# Side-Chain Choices in a Minibinder for a RelE/ParE Toxin

The target is a type II toxin-antitoxin system RelE/ParE family toxin from Myxococcota.

Target sequence: MKTIEFAPAARAELDAAADRYEMERPGRGARFYAAVERTVKMIVQFPAVGPLFPGIRADLGVRRRIVRGFPFVVGYRVIAETIRIEAVAHMHRRPGYWRSRVR

Starting binder: SNMTPEELDRRFDEVIARIAELSRRLTTRPVTPETPRIIDELERLIAEGRRVAGTPDTRFHIFFVANRVRLVIARARRKLRAAA

Every structure and outcome here comes from computation, not from measurement.

## 1. Positions 1 and 71

Substituting S to M at position 1 and L to F at position 71 leaves predicted stability about the same. Binder residue 1 has no steady target contact either way. In helix 3, F71 keeps the leucine's contacts with target E22, G29 and Y33 and adds A18, D19 and A30, but contacts elsewhere shift. The starting binder remains the working design.

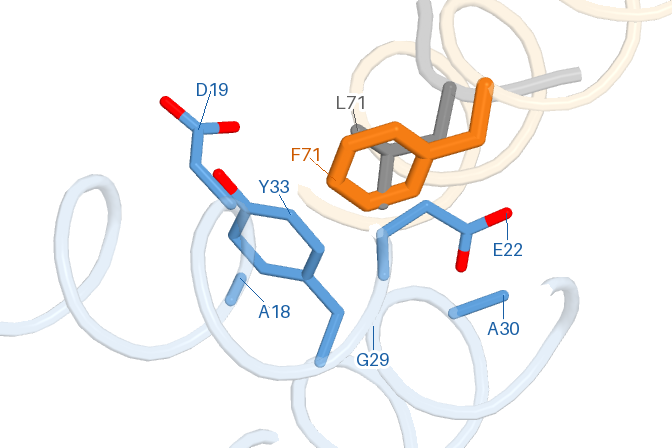
L to F at position 71 near target E22, G29 and Y33, with the old side chain gray, the new one orange and target residues blue. Dashes in these pictures mark polar contacts in a single prediction; the description keeps to bonds found in a majority of the models.

## 2. Positions 56 and 63

P to R at position 56 with F to G at position 63 is predicted to destabilize the complex severely. No reliable binding arrangement emerges. Binder P56 only grazes target M1, whereas F63 rests against target F6, R11 and L14, so losing the ring is the likelier cause.

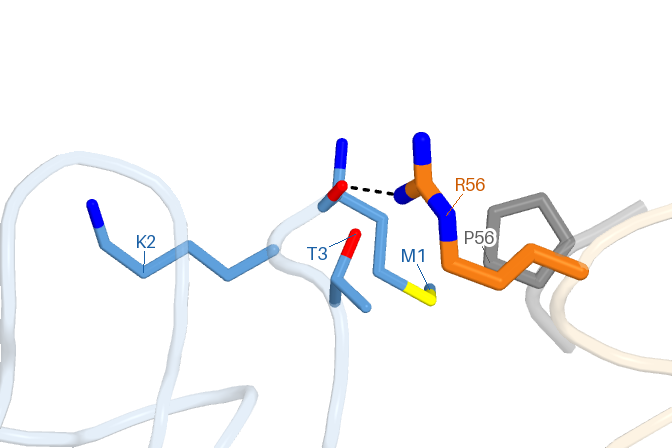
P to R at position 56, with target M1, K2 and T3.

## 3. Positions 63 and 67

F to A at position 63 and N to T at position 67 together bring a large predicted destabilization, again without a dependable pose. Alanine is probably too small to replace the ring, and threonine may not reproduce the asparagine's hydrogen bond to target R11.

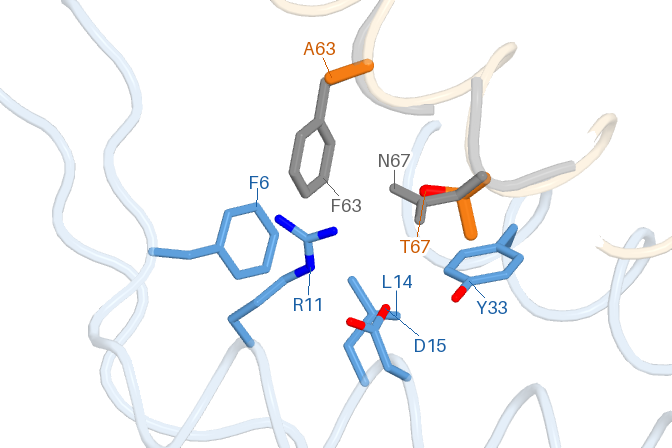
F to A at position 63 and N to T at position 67, overlaid on the earlier pose, with target F6, R11, L14 and Y33.

## 4. Positions 57 and 68

D to E at position 57 with R to M at position 68 is predicted to stabilize the complex. Binder residue 57 still touches target M1. M68 gives up the arginine's salt bridge to target E37 but stays against A30 and Y33, a nonpolar patch that may suit an uncharged chain. Neither substitution is isolated, and both enter the working design.

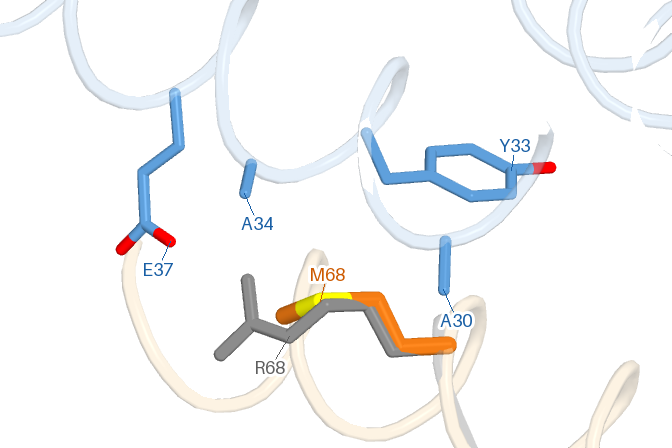
R to M at position 68, with target A30, Y33, A34 and E37.

## 5. Positions 56 and 67

With P to R at position 56 and N to I at position 67, the complex is predicted to be strongly destabilized, and the binder cannot be placed reliably. Branched, nonpolar isoleucine may fit poorly where asparagine meets target Y33. However, binder R56 also appears in variant 2 and could contribute to both results.

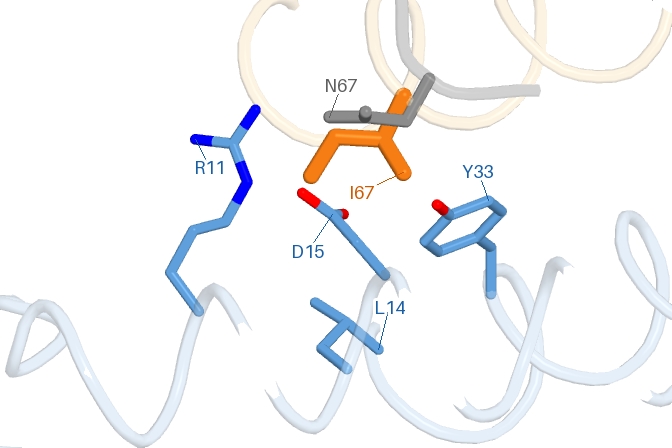
N to I at position 67, with target R11, L14, D15 and Y33.

## 6. Position 64

F to W at position 64 makes little difference to predicted stability. The larger ring keeps target F6, Y33, V36 and E37 and reaches L14. Meanwhile binder F63 loses L14, and binder H61 loses its hydrogen bond to target E37, so gains and losses may cancel. Phenylalanine stays.

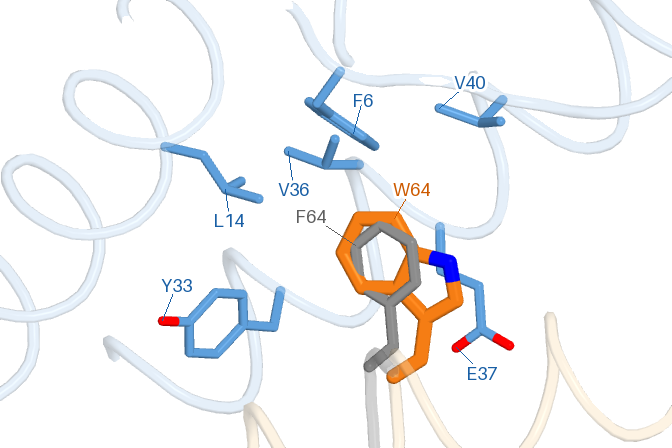
F to W at position 64, with target F6, L14, Y33, V36 and E37.

## 7. Positions 13 and 67

D to R at position 13 with N to R at position 67 is predicted to stabilize the complex greatly. Binder residue 13, in helix 1, makes no steady target contact. R67 still lies against target Y33 and forms a salt bridge with D15, while binder F64 gains target L14. The bridge plausibly outweighs repulsion from nearby target R11. Both substitutions join the working design.

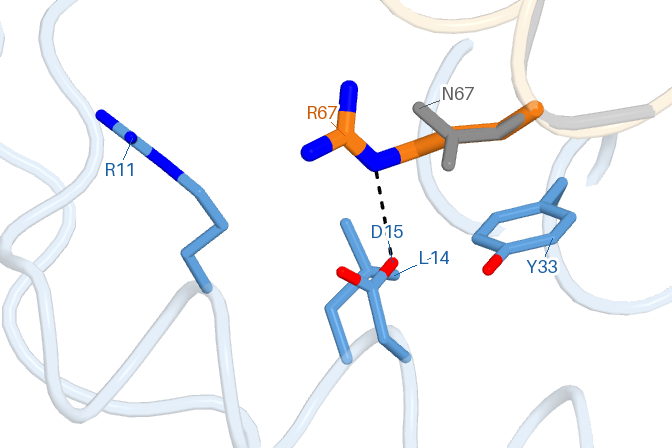
N to R at position 67, with target R11, L14, D15 and Y33.

## 8. Positions 64 and 68

The variant with F to Y at position 64 and M to Q at position 68 is predicted to destabilize the complex. Y64 loses target L14. Q68 hydrogen-bonds to the backbone of target A30 but leaves Y33 and A34, and the bond from binder H61 to target E37 disappears. Added polarity seems to cost nonpolar contact here.

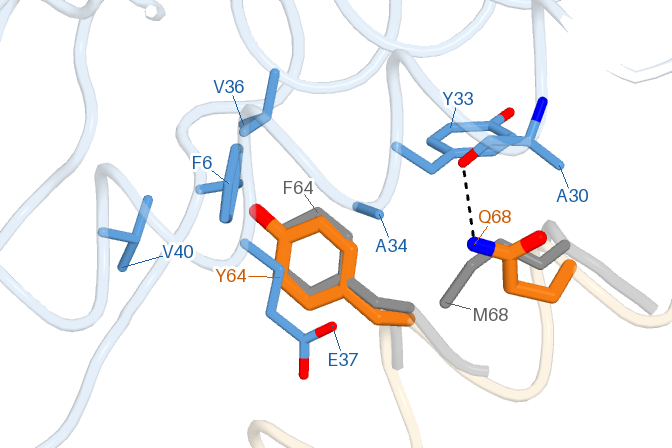
F to Y at position 64 and M to Q at position 68, with target F6, A30, Y33 and A34.

## 9. Positions 67 and 75

A large predicted destabilization follows R to A at position 67 and R to M at position 75. Alanine still touches target Y33 but cannot pair with D15, and M75 loses the arginine's contact with target P26. The missing salt bridge is probably the greater loss.

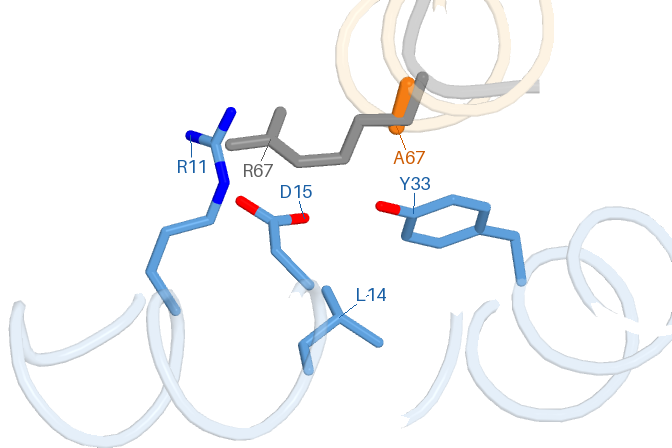
R to A at position 67, with target R11, L14, D15 and Y33.

## 10. Positions 60 and 71

F to W at position 60 with L to Q at position 71 is predicted to destabilize the complex. Phenylalanine touches target M1, I4, E37, V40 and K41, whereas tryptophan here keeps only I4. Q71 gains a hydrogen bond to target D19 but loses G29. Either loss of packing could be responsible.

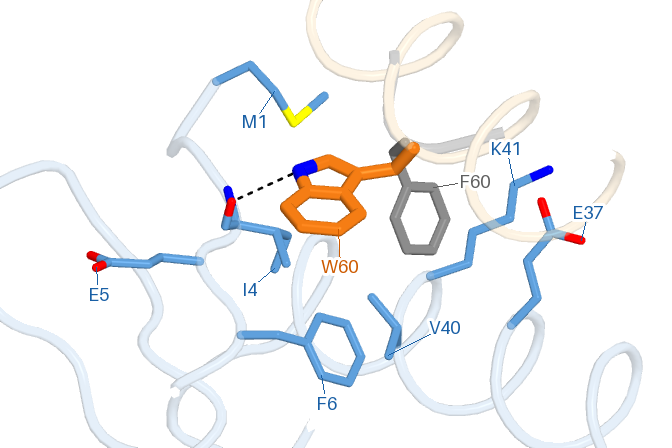
F to W at position 60, with target M1, I4, E37, V40 and K41.

## 11. Position 56

For P to M at position 56, predicted stability is essentially unchanged. Methionine trades faint contacts with target M1 and K2 for contact with T3, while binder E57 and F60 lose target M1. This edge of the interface appears to contribute little, and proline is retained.

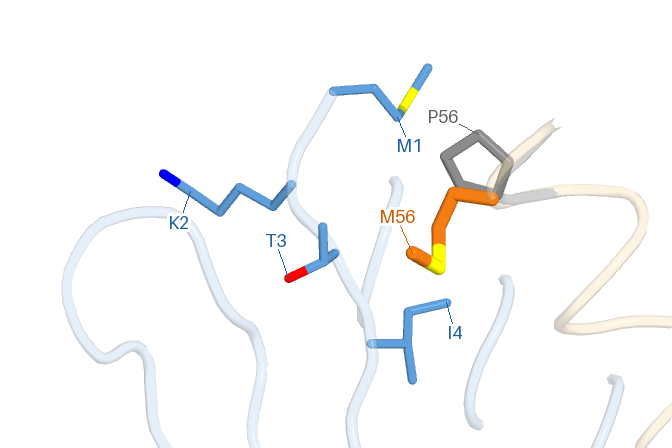
P to M at position 56, with target M1, K2, T3 and I4.

## 12. Positions 64 and 67

Combining F to L at position 64 with R to H at position 67 is predicted to destabilize the complex sharply. L64 loses target F6, L14, Y33 and V36, keeping only E37. H67 offers target D15 a hydrogen bond in place of the salt bridge. Shorter reach at both sites probably matters.

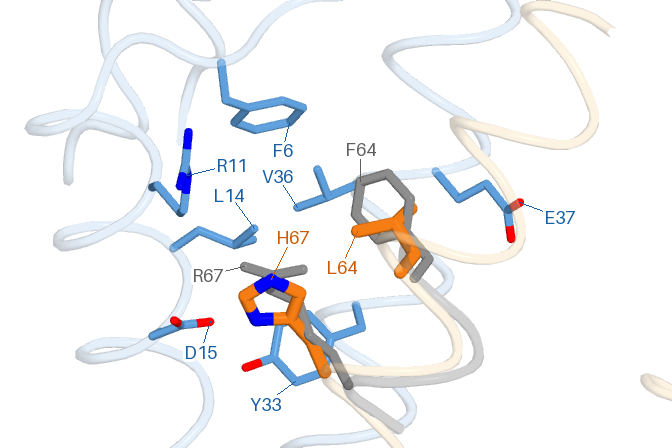
F to L at position 64 and R to H at position 67, with target F6, L14, D15 and Y33.

## 13. Position 71

L to D at position 71 is predicted, by itself, to destabilize the complex greatly. Aspartate loses target G29 and Y33 and puts a negative charge beside target D19 and E22. Repulsion and lost packing likely outweigh a new salt bridge between binder R75 and target E22.

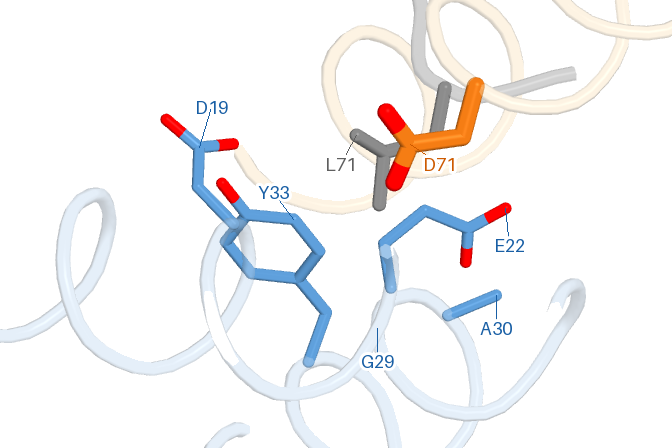
L to D at position 71, with target D19, E22, G29 and Y33.

## 14. Positions 57 and 67

E to R at position 57 and R to N at position 67 give a strongly destabilized complex in the prediction. R57 only brushes target M1. The restored asparagine meets target Y33 but forms no bridge to D15, supporting the inference that R67 drives the gain in variant 7.

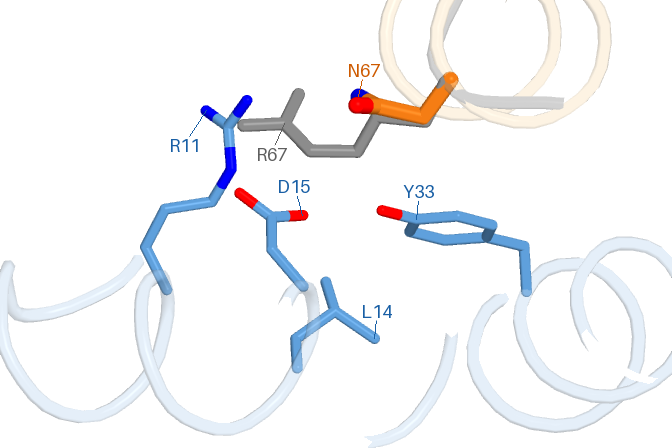
R to N at position 67, with target R11, L14, D15 and Y33.

## 15. Positions 67 and 68

R to L at position 67 with M to F at position 68 is predicted to destabilize the complex heavily. L67 touches target R11 and Y33 but cannot pair with D15, and binder R70 taking over that bridge does not compensate. F68 keeps only target A30, while binder F63 and F64 both lose target L14, suggesting a disturbed hydrophobic center.

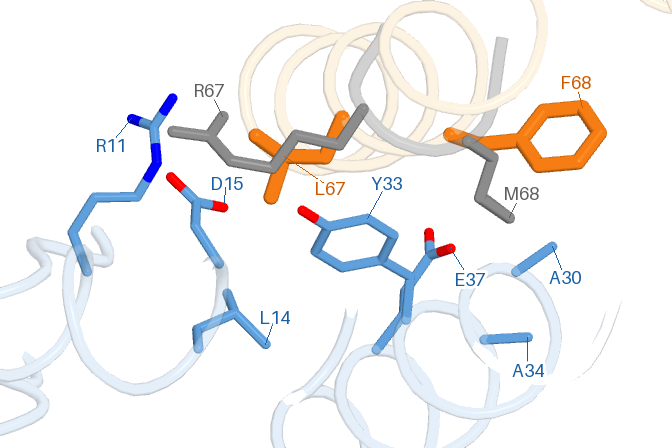
R to L at position 67 and M to F at position 68, with target D15, A30 and Y33.

## 16. Position 63

The single substitution F to Y at position 63 is predicted to destabilize the complex. Tyrosine holds on to target F6 but loses R11 and L14. Its hydroxyl may be hard to accommodate in this largely nonpolar site.

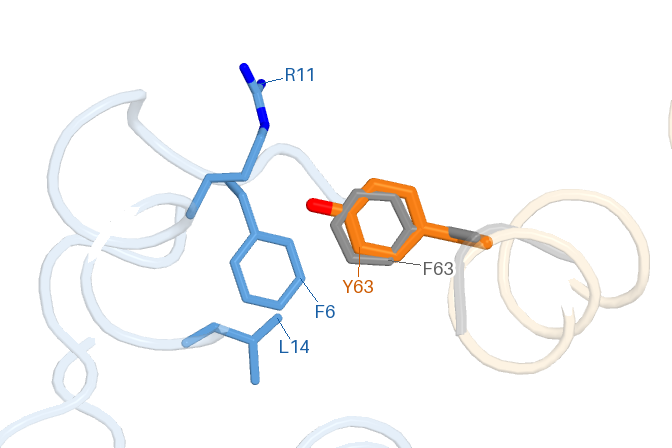
F to Y at position 63, with target F6, R11 and L14.

## 17. Positions 60 and 71

F to W at position 60 with L to F at position 71 has no clear effect on predicted stability and is not adopted. W60 keeps the phenylalanine's contacts except target M1, and F71 again adds target A18, D19 and A30. Variant 10 differs only in having Q71, so alongside W60 a nonpolar residue 71 is favored.

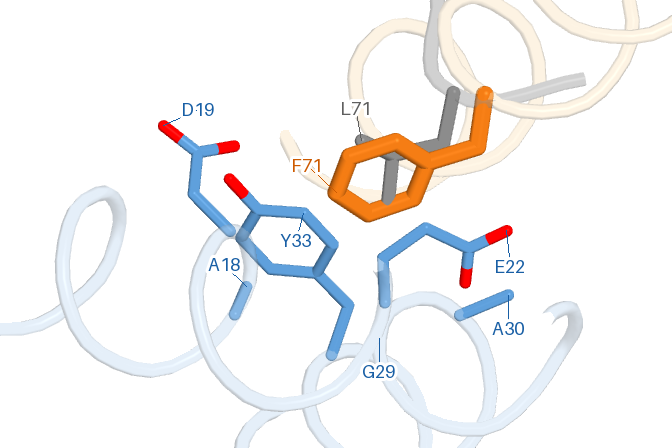
L to F at position 71, with target A18, D19, E22, G29, A30 and Y33.

## 18. Positions 68 and 75

Predicted stability holds roughly level with M to Q at position 68 and R to Q at position 75. Q68 keeps target A30 and Y33, while Q75 stays against target P26 and hydrogen-bonds to E22. This hints that Y64 is the main burden in variant 8, although Q75 could be masking a cost. The working design is unchanged.

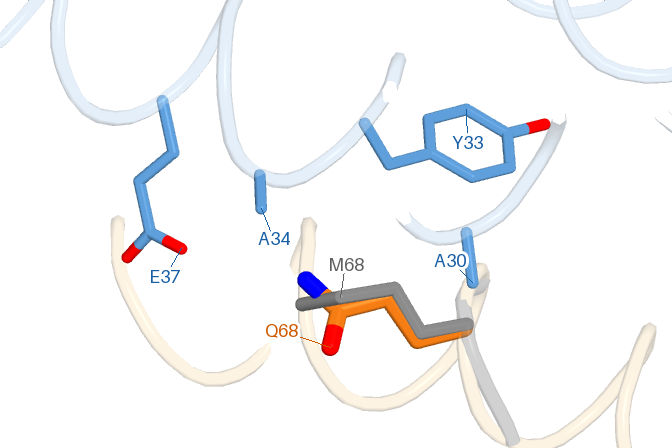
M to Q at position 68, with target A30, Y33, A34 and E37.

## 19. Position 60

F to L at position 60 is predicted to stabilize the complex. Leucine keeps target I4 and V40 but gives up M1, E37 and K41, while binder P56 settles against target M1. A compact aliphatic chain may fit better, though the contacts alone do not explain the gain. The substitution is kept.

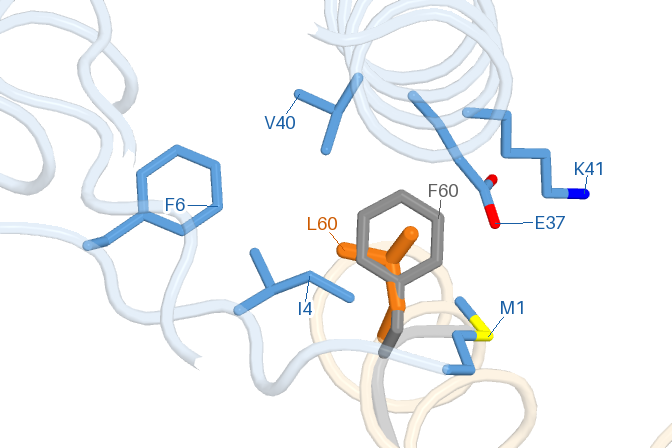
F to L at position 60, with target M1, I4, E37, V40 and K41.

## What the predictions favor

Variant 19 is the best design overall, with a confidently modelled interface and far greater predicted stability than the start. It carries R13, E57, L60, R67 and M68.

Final binder: SNMTPEELDRRFREVIARIAELSRRLTTRPVTPETPRIIDELERLIAEGRRVAGTPETRLHIFFVARMVRLVIARARRKLRAAA

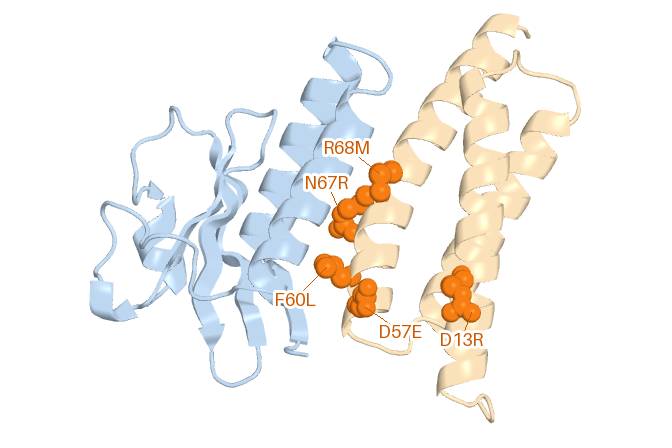
The final complex, with the target pale blue, the binder pale orange and side chains that differ from the start as orange spheres.

Binder helix 3 carries the interface. The predictions favor leucine at position 60 against target I4 and V40, and phenylalanine at 63 and 64 over target F6 and L14, with tryptophan tolerated at 64. Beside this hydrophobic center, they favor arginine at 67, long and positive enough to pair with target D15.

Position 68 suits methionine, or possibly glutamine, against target A30 and Y33. Position 71 suits leucine or phenylalanine over target G29 and Y33. Methionine at 56 and glutamine at 75 appear tolerated.

The clearest things to avoid are tyrosine at 63 and a negative charge at 71, near target D19 and E22. Shrinking 63 or 64 and replacing R67 also look unfavorable, although that evidence comes from paired substitutions.